Reshaping a nanobody against the FAD assembly factor SdhE

The surface covered by this nanobody lay near the amino terminus of SdhE, an FAD assembly factor from Mannheimia succiniciproducens. There a helix and its flanking loops displayed a leucine and a tryptophan among acidic and basic side chains. All structures and binding outcomes described here were computed, and none was measured in an experiment.

Target sequence: MAEYDKLRLEWDCRRGMLELDKIIMPFYLEQFDNLTETQKATFVRLLACTDLQLFSWLFKRARASDTELQQMVDLILEKQGVVINN

Starting nanobody: QWQLVESGGGLVQAGGSLRLSCTASGFISDDTLFGWYRQTAGNEREWVALIRSNGYTNYADSVKGRFTISRDNAKNTVYLQMNSLKPEDTAVYYCTAFDYDGGRRPREEYWGQGTPVTVSS

Co-folded model of the target and the binder:
């Protein structure tokens, strides 16, 4: 069972792009505690990626080569369904 | 310029209470994240609690329901009220401030010197 530093996580969810802040922070606040341990670890790995990578995956439909990262991107887009459907 | 000074630590019996204080010298932005960590000998620091400027708080599972973080912006002070203390809460407690200015200046982490808390059985 992994122990998570939620202050560090919230800090890492604060990005340099408003578009990222508007999708990543709400997902973290609403969903992180309900994720499986594997999903939590993957989300932490996703936060270590660059803003350009995250923007391309979340907004430009680019795909991550790492399968677990792409699954997490898909989950974020799914839970933010209002953004995806528009 | 930034300094964080913790106080309020000490020796207390299990089931007792302590209130830790952390006073910041210098300017505190509305975006600063304050928190508490603790550390036992030979281990890495463990996150305990956080508080945002809008009053949102979050806690590690091990302290949830027993500890309350709060802040007094007029005094530049963050508090950790620790109730129902257990021997496993024995640690050096560190106050932190993670300062973020909307990207206009470097993101900064500030750490206090630590205040020891001992909970005896």
């Amino acid at each position: 069972m992994a122990e998570y530093d939620k202050l560090r996580l919230e800090w890492d969810c604060r990005r340099g792009m408003l578009e990222l802040d508007k999708i990543i922070m709400p997902f973290y606040l609403e969903q992180f505690d309900n994720l499986t341990e594997t999903q939590k670890a993957t989300f932490v790995r996703l936060l270590a990626c660059t803003d350009l990578q995250l923007f391309s995956w979340l907004f430009k439909r680019a795909r991550a080569s790492d399968t677990e990262l792409q699954q997490m991107v898909d989950l974020i887009l799914e839970k933010q369904g209002v953004v995806i459907n528009n | 310029q930034w300094q964080l000074v913790e106080s309020g630590g000490g020796l207390v019996q299990a089931g007792g209470s302590l209130r830790l204080s952390c006073t910041a010298s210098g300017f505190i932005s509305d975006d600063t994240l304050f928190g508490w960590y603790r550390q036992t000998a030979g281990n890495e620091r463990e996150w305990v609690a956080l508080i945002r400027s809008n009053g949102y708080t979050n806690y590690a599972d091990s302290v949830k329901g027993r500890f309350t973080i709060s802040r007094d912006n007029a005094k530049n002070t963050v508090y950790l009220q620790m109730n129902s203390l257990k021997p496993e809460d024995t640690a050096v407690y560190y106050c932190t401030a993670f300062d973020y200015d909307g990207g206009r200046r470097p993101r900064e982490e500030y750490w206090g010197q630590g205040t020891p808390v001992t909970v005896s059985s």

Residues are numbered sequentially along each chain, without an antibody numbering scheme. In the starting model, binder Y37, W47 and L50 covered the target from D5 to L7, while binder L33, F98, Y100 and R107 surrounded target W11. Salt bridges joined binder R52 to target E10 and binder E109 to target R8. Each step made substitutions in the running best, initially this nanobody, and was judged against it.

In step 1, there was reason to expect that L33W/G102E made binding neither stronger nor weaker. Binder L33, in the CDR1 loop, had rested against target E10, W11 and R14, whereas G102 in CDR3 had no lasting contact. Tryptophan added bulk and glutamate added charge, but the variant could not be placed reliably enough to show how either was accommodated. The starting design was retained.

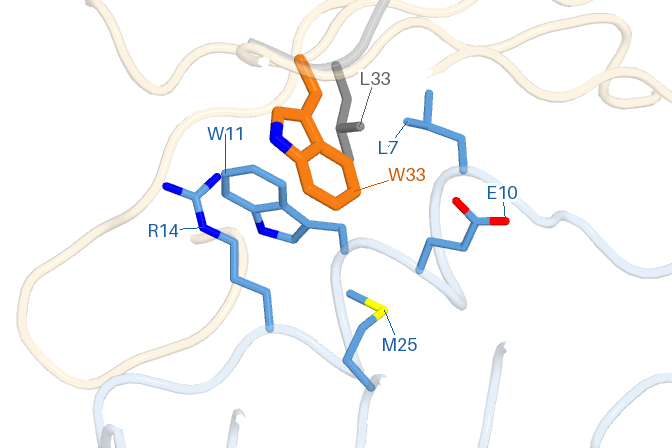
L33W is shown with target L7, E10, W11, R14 and M25, with the old side chain in gray, the new one in orange and target residues in blue. Here and below, any dashes link polar atoms that lie close in one sampled model; the text goes by what most predictions agree on, which may be fewer bonds.

Step 2 examined N58Y/F98L, and predicted binding was diminished. Binder N58, in CDR2, had only grazed target K6, but F98 in CDR3 had lain against target L7, R8 and W11. Leucine is hydrophobic yet lacks the broad face of an aromatic ring. The new binding geometry was uncertain, however, and the larger residue at position 58 could equally have been responsible. Neither substitution was kept.

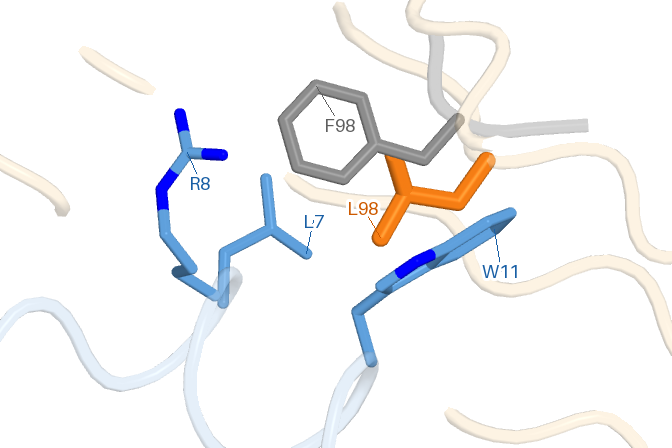
F98L is shown beside target L7, R8 and W11.

In step 3, the R52K/N58D variant's modelled engagement with the target remained about steady. Binder R52, in CDR2, had both touched target E10 and paired with its charge. Lysine is also positive and might have preserved that attraction, while aspartate at position 58 could suit nearby target K6. No dependable model confirmed either pairing, and the running best was unchanged.

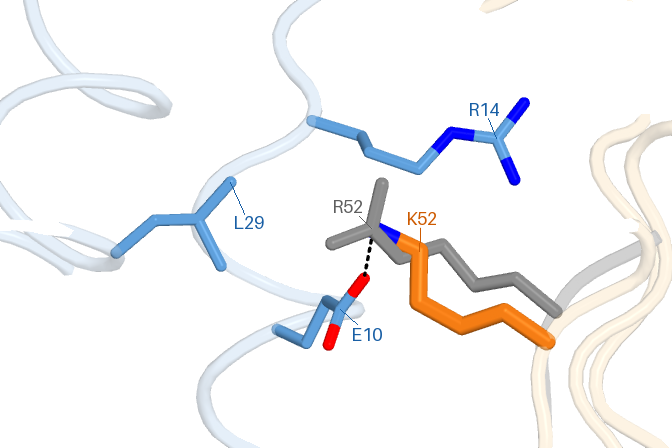
R52K is shown with target E10, R14 and L29.

For R52N/N58Y, in step 4, the predicted result was a loss relative to the running best. Unlike lysine, the short, neutral asparagine could not form a salt bridge with target E10. This suggested that the charge at binder position 52 mattered, although the variant's placement was doubtful and N58Y had now appeared in two losing pairs. The variant was set aside.

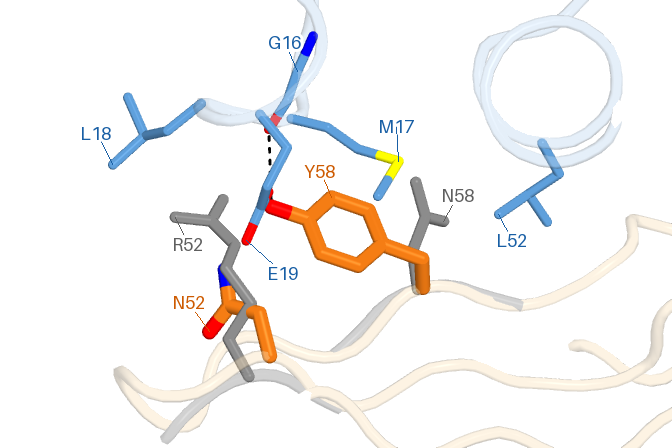
R52N/N58Y is shown with target G16, M17, L18, E19 and L52, with the previous binder superimposed on the new pose.

In step 5, Y100E/R107M seemed to hurt predicted binding. Both CDR3 residues had leaned on target W11, and binder R107 had also hydrogen-bonded to the backbone of target W11 and R14. Methionine's side chain cannot donate such bonds, and glutamate is a poor partner for the face of a tryptophan. Either could explain the loss, though no clear arrangement emerged. The pair was discarded.

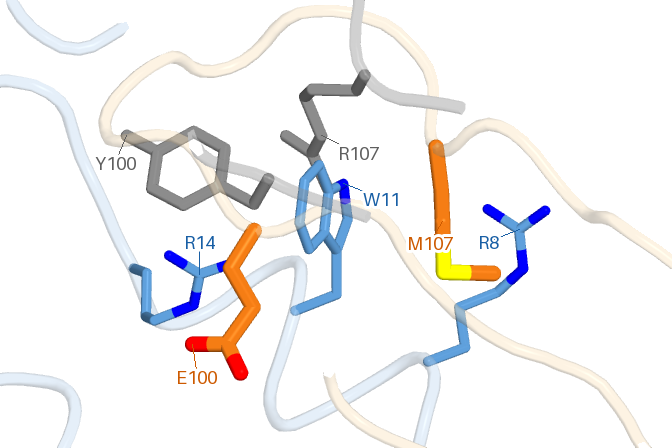
Y100E/R107M is shown with target R8, W11 and R14, with the previous binder overlaid on the new pose.

In step 6, there was reason to expect that L33R/R52Q made binding weaker. A positive charge replaced the leucine beside target R14, inviting repulsion, while glutamine removed the charge that had paired with target E10. These explanations rested on the old contacts alone, since the new complex was poorly defined. The starting design stood.

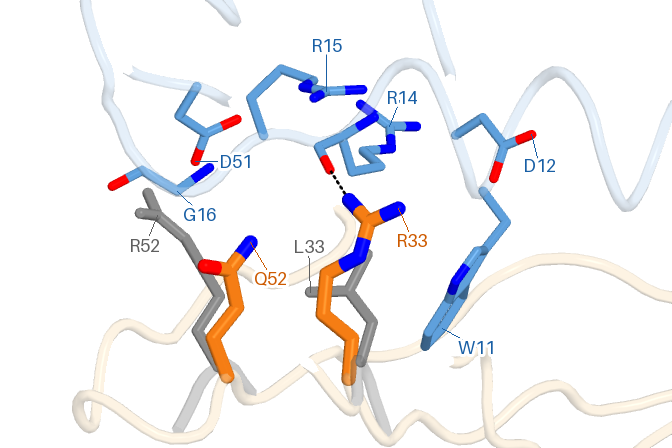
L33R/R52Q is shown with target W11, D12, R14, R15, G16 and D51, with the previous binder superimposed on the new pose.

Step 7 examined L33D/F98M, which diminished computed binding. Both original residues had bordered target W11. Aspartate brought a negative charge to a site near target E10, and methionine exchanged a rigid ring for a flexible chain. The hydrophobic fit may have suffered, but the model was too uncertain to show it. Neither change was carried forward.

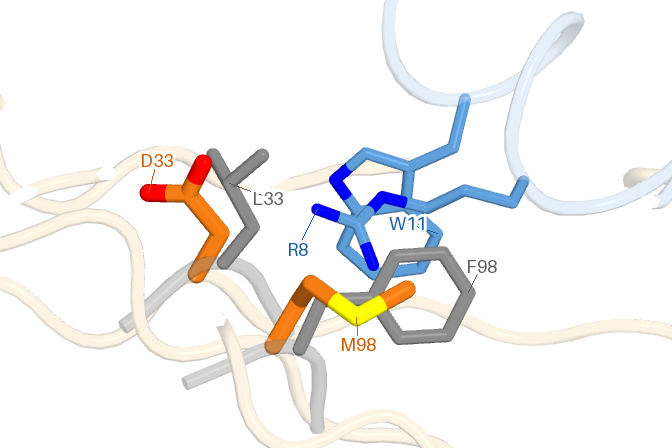
L33D/F98M is shown with target R8 and W11, with the previous binder overlaid on the new pose.

In step 8, the F98H/Y100M variant's predicted engagement with the target intensified greatly. Binder H98 kept a ring against target L7 and W11 but gave up the contact with R8. Where tyrosine had met only target W11, binder M100 also reached target R14 and hydrogen-bonded to it through the backbone.

Elsewhere, binder Y56 met target L29 and binder D99 gained a backbone hydrogen bond to target W11. Against this, binder D31 lost its bond to target R14, and binder R105 approached the like charge of target R15. Flexible methionine and the smaller ring may have let CDR3 settle better around the tryptophan, though their contributions could not be separated. This variant became the running best.

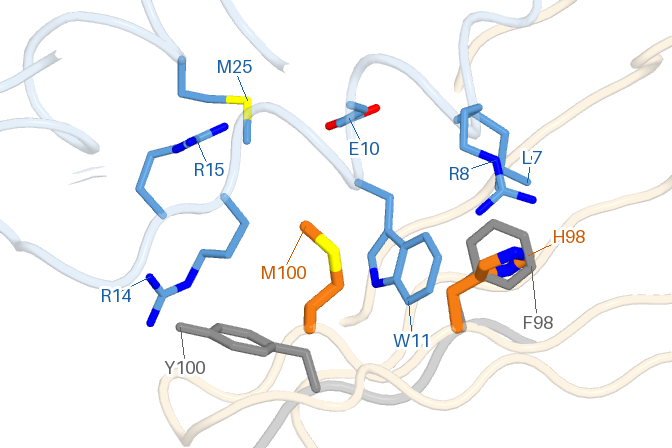
F98H/Y100M is shown with target L7, R8, E10, W11, R14, R15 and M25.

For H98L/D101Y, in step 9, the computed result was a loss relative to the running best. Leucine touched target L7 and W11 as histidine had. Binder D101 had brushed target R14, whereas tyrosine found no steady partner. Binder M100 stopped resting on target R14, binder R52 replaced Y56 against target L29, and binder E46 drew near the like charge of target E3. These wider shifts may have accounted for the loss, and the pair was dropped.

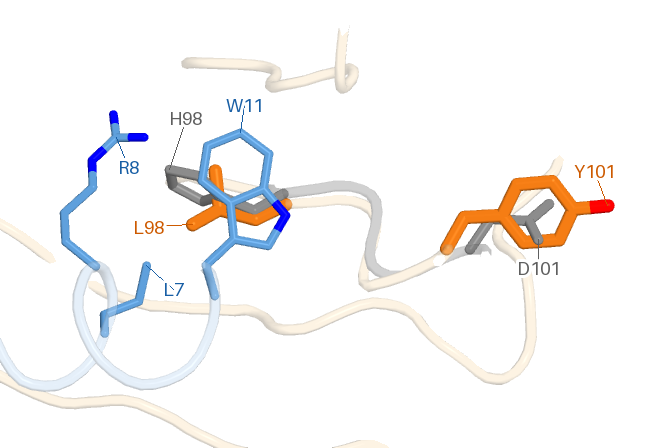
H98L/D101Y is shown with target L7, R8 and W11.

In step 10, D99L/R107K seemed to hurt modelled binding. Binder K107 lay against target W11 and R14 and bonded to their backbone, but lacked the salt bridge that arginine had by then formed with target D12. Binder L99 lost the backbone hydrogen bond to target W11, and neighbouring M100 lost its own to target R14. A side chain can influence backbone bonds by shaping its loop, which may have happened here. The running best was retained.

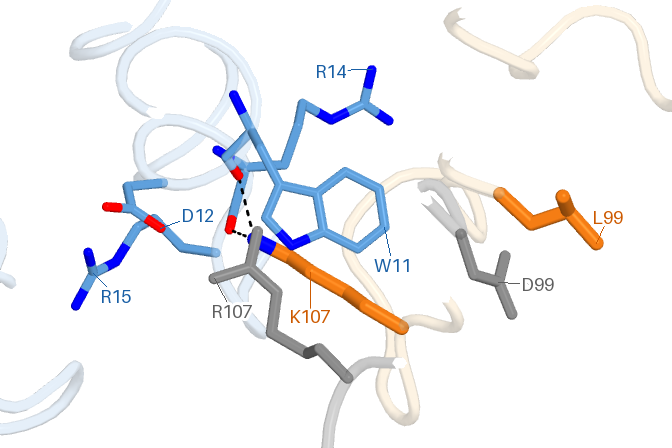
D99L/R107K is shown with target W11, D12, R14 and R15.

In step 11, there was reason to expect that Y56K/R107V made binding much weaker. Binder Y56, in CDR2, had contacted target E10 and L29, and lysine replaced its ring with a charged chain. Short, nonpolar valine could reproduce neither arginine's hydrogen bond to the target W11 backbone nor its salt bridge to target D12, a plausible cause of the decline. The variant had no trustworthy placement and was discarded.

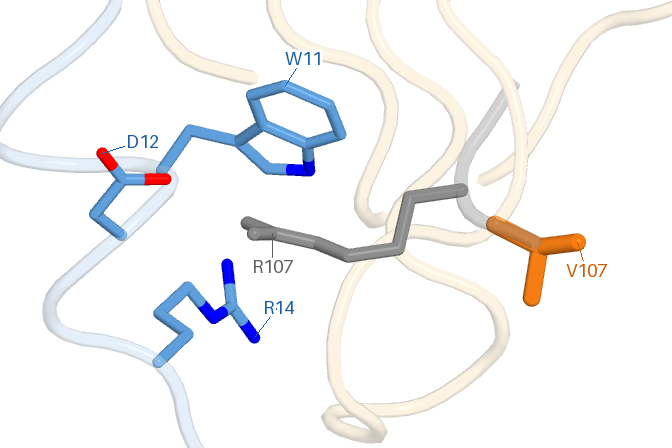
R107V is shown beside target W11, D12 and R14.

Step 12 examined H98F/R107L, and predicted binding was sharply diminished. Phenylalanine restored the original ring at the site facing target L7 and W11, while leucine removed the polar tip of binder position 107. The new contacts could not be established, but every nonpolar replacement at 107 had accompanied a loss, suggesting a need for a charged hydrogen-bond donor. Neither substitution was adopted.

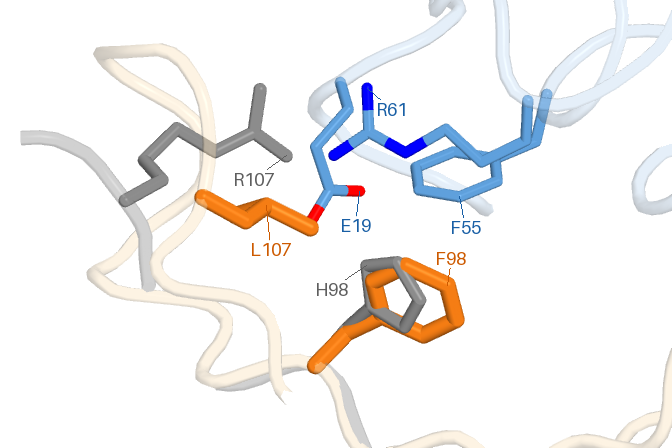
H98F/R107L is shown with target E19, F55 and R61, with the previous binder superimposed on the new pose.

In step 13, the R52Y/M100N variant's modelled engagement with the target faded greatly. Tyrosine removed the positive charge facing target E10, and asparagine offered less reach and less nonpolar surface than methionine had presented to target W11 and R14. Either change might have been costly, and the ill-defined complex did not distinguish them. The running best stood.

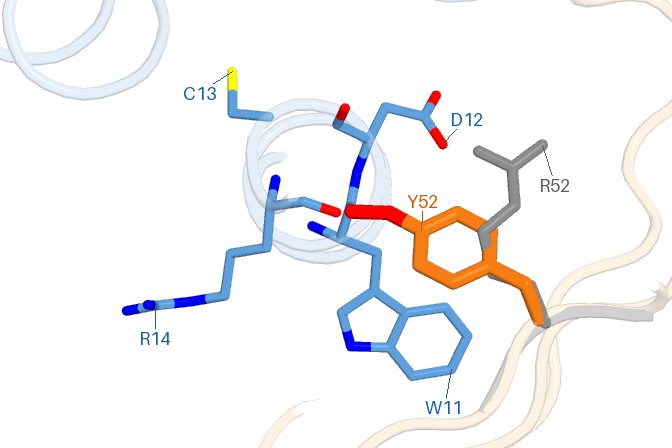
R52Y is shown with target W11, D12, C13 and R14, with the previous binder overlaid on the new pose.

For Y56S/H98L, in step 14, the predicted result was a gain over the running best. Small, polar serine gave up tyrosine's contacts with target E10 and L29, while leucine stayed against target L7 and W11. Binder T96 now reached target L7, binder M100 reached target E10, and binder R105 no longer sat near target R15. However, binder D99 lost its hydrogen bond to target W11, and binder E109 lost contact with the same residue.

This mixed exchange did not clearly explain the gain. Because H98L had also appeared in a losing pair, its partner substitution probably mattered. Both changes were carried forward.

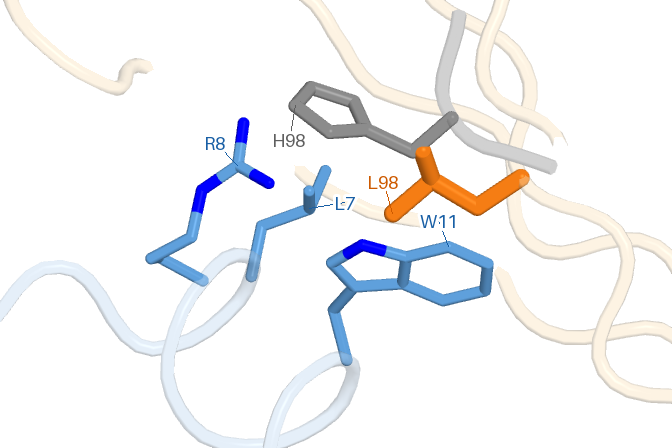
H98L is shown beside target L7, R8 and W11.

In step 15, L98H/R107K seemed to help predicted binding. Histidine returned to target L7 and W11, and binder T96 lost its contact with target L7. Binder R107 had paired with target D12 but had also lain near the positive target R8. Lysine gave up both relationships, instead resting on target W11 and R14 and hydrogen-bonding to the backbone of each.

Relief of repulsion and a closer fit may have outweighed the lost salt bridge. R107K had made the same contacts in step 10, which cast suspicion on D99L for that earlier loss, although the backgrounds differed. This variant became the running best.

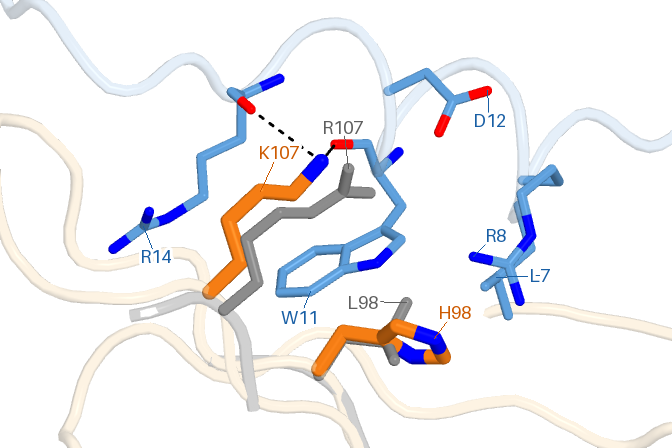
L98H/R107K is shown with target L7, R8, W11, D12 and R14.

In step 16, there was reason to expect that L33W/D99L made binding much weaker. Binder L33 had contacted target L7 and E10, whereas tryptophan lay against target E10, W11 and R14. Binder L99 only skimmed target W11. Although binder D31 gained a salt bridge to target R14, binder Y37, L50 and M100 lost their packing against target L7, K6 and E10, respectively, and binder K64 approached the like charge of target K6. L33W had been tolerated in step 1, so D99L or the altered surroundings may have been responsible. The pair was rejected.

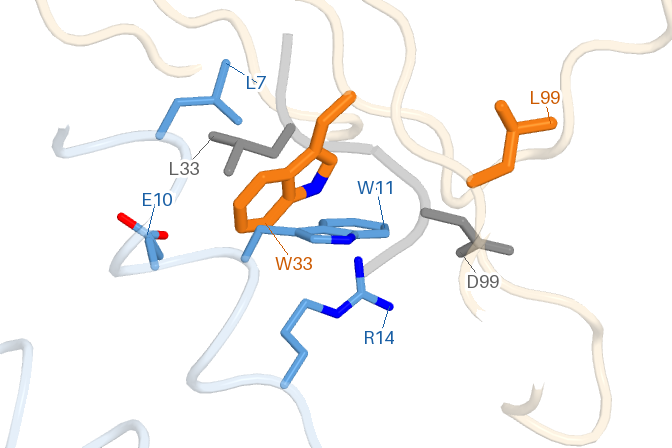
L33W/D99L is shown with target L7, E10, W11 and R14.

The best design overall came from step 15 and carried Y56S/F98H/Y100M/R107K. It was predicted to bind far better than the starting nanobody, with moderate confidence in the modelled interface.

Final nanobody: QWQLVESGGGLVQAGGSLRLSCTASGFISDDTLFGWYRQTAGNEREWVALIRSNGSTNYADSVKGRFTISRDNAKNTVYLQMNSLKPEDTAVYYCTAHDMDGGRRPKEEYWGQGTPVTVSS

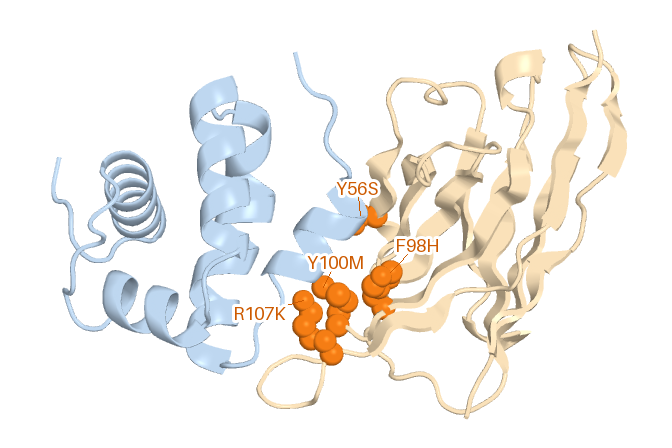
The whole final complex is shown with the target in pale blue, the binder in pale orange and the side chains of Y56S/F98H/Y100M/R107K as orange spheres.

The predictions favored a binder that covered target L7 and W11 and satisfied the polar groups around them. Aromatic or aliphatic side chains at binder L33, Y37, W47 and L50 enclosed target L7, with Y37 also hydrogen-bonding to target D5. Positive binder R52 and negative binder E109 paired with target E10 and R8. Around target W11, the preferred binder residues were a compact histidine at 98, with leucine workable in one setting, a flexible methionine at 100, and a lysine at 107 able to bond to the target backbone. A small serine sufficed at binder position 56.

The predictions disfavored variants with nonpolar residues at binder position 107, neutral residues at 52, charges at 33, glutamate or asparagine at 100, leucine at 99 or tyrosine at 58. Since the substitutions came in pairs, each of these preferences remained an inference.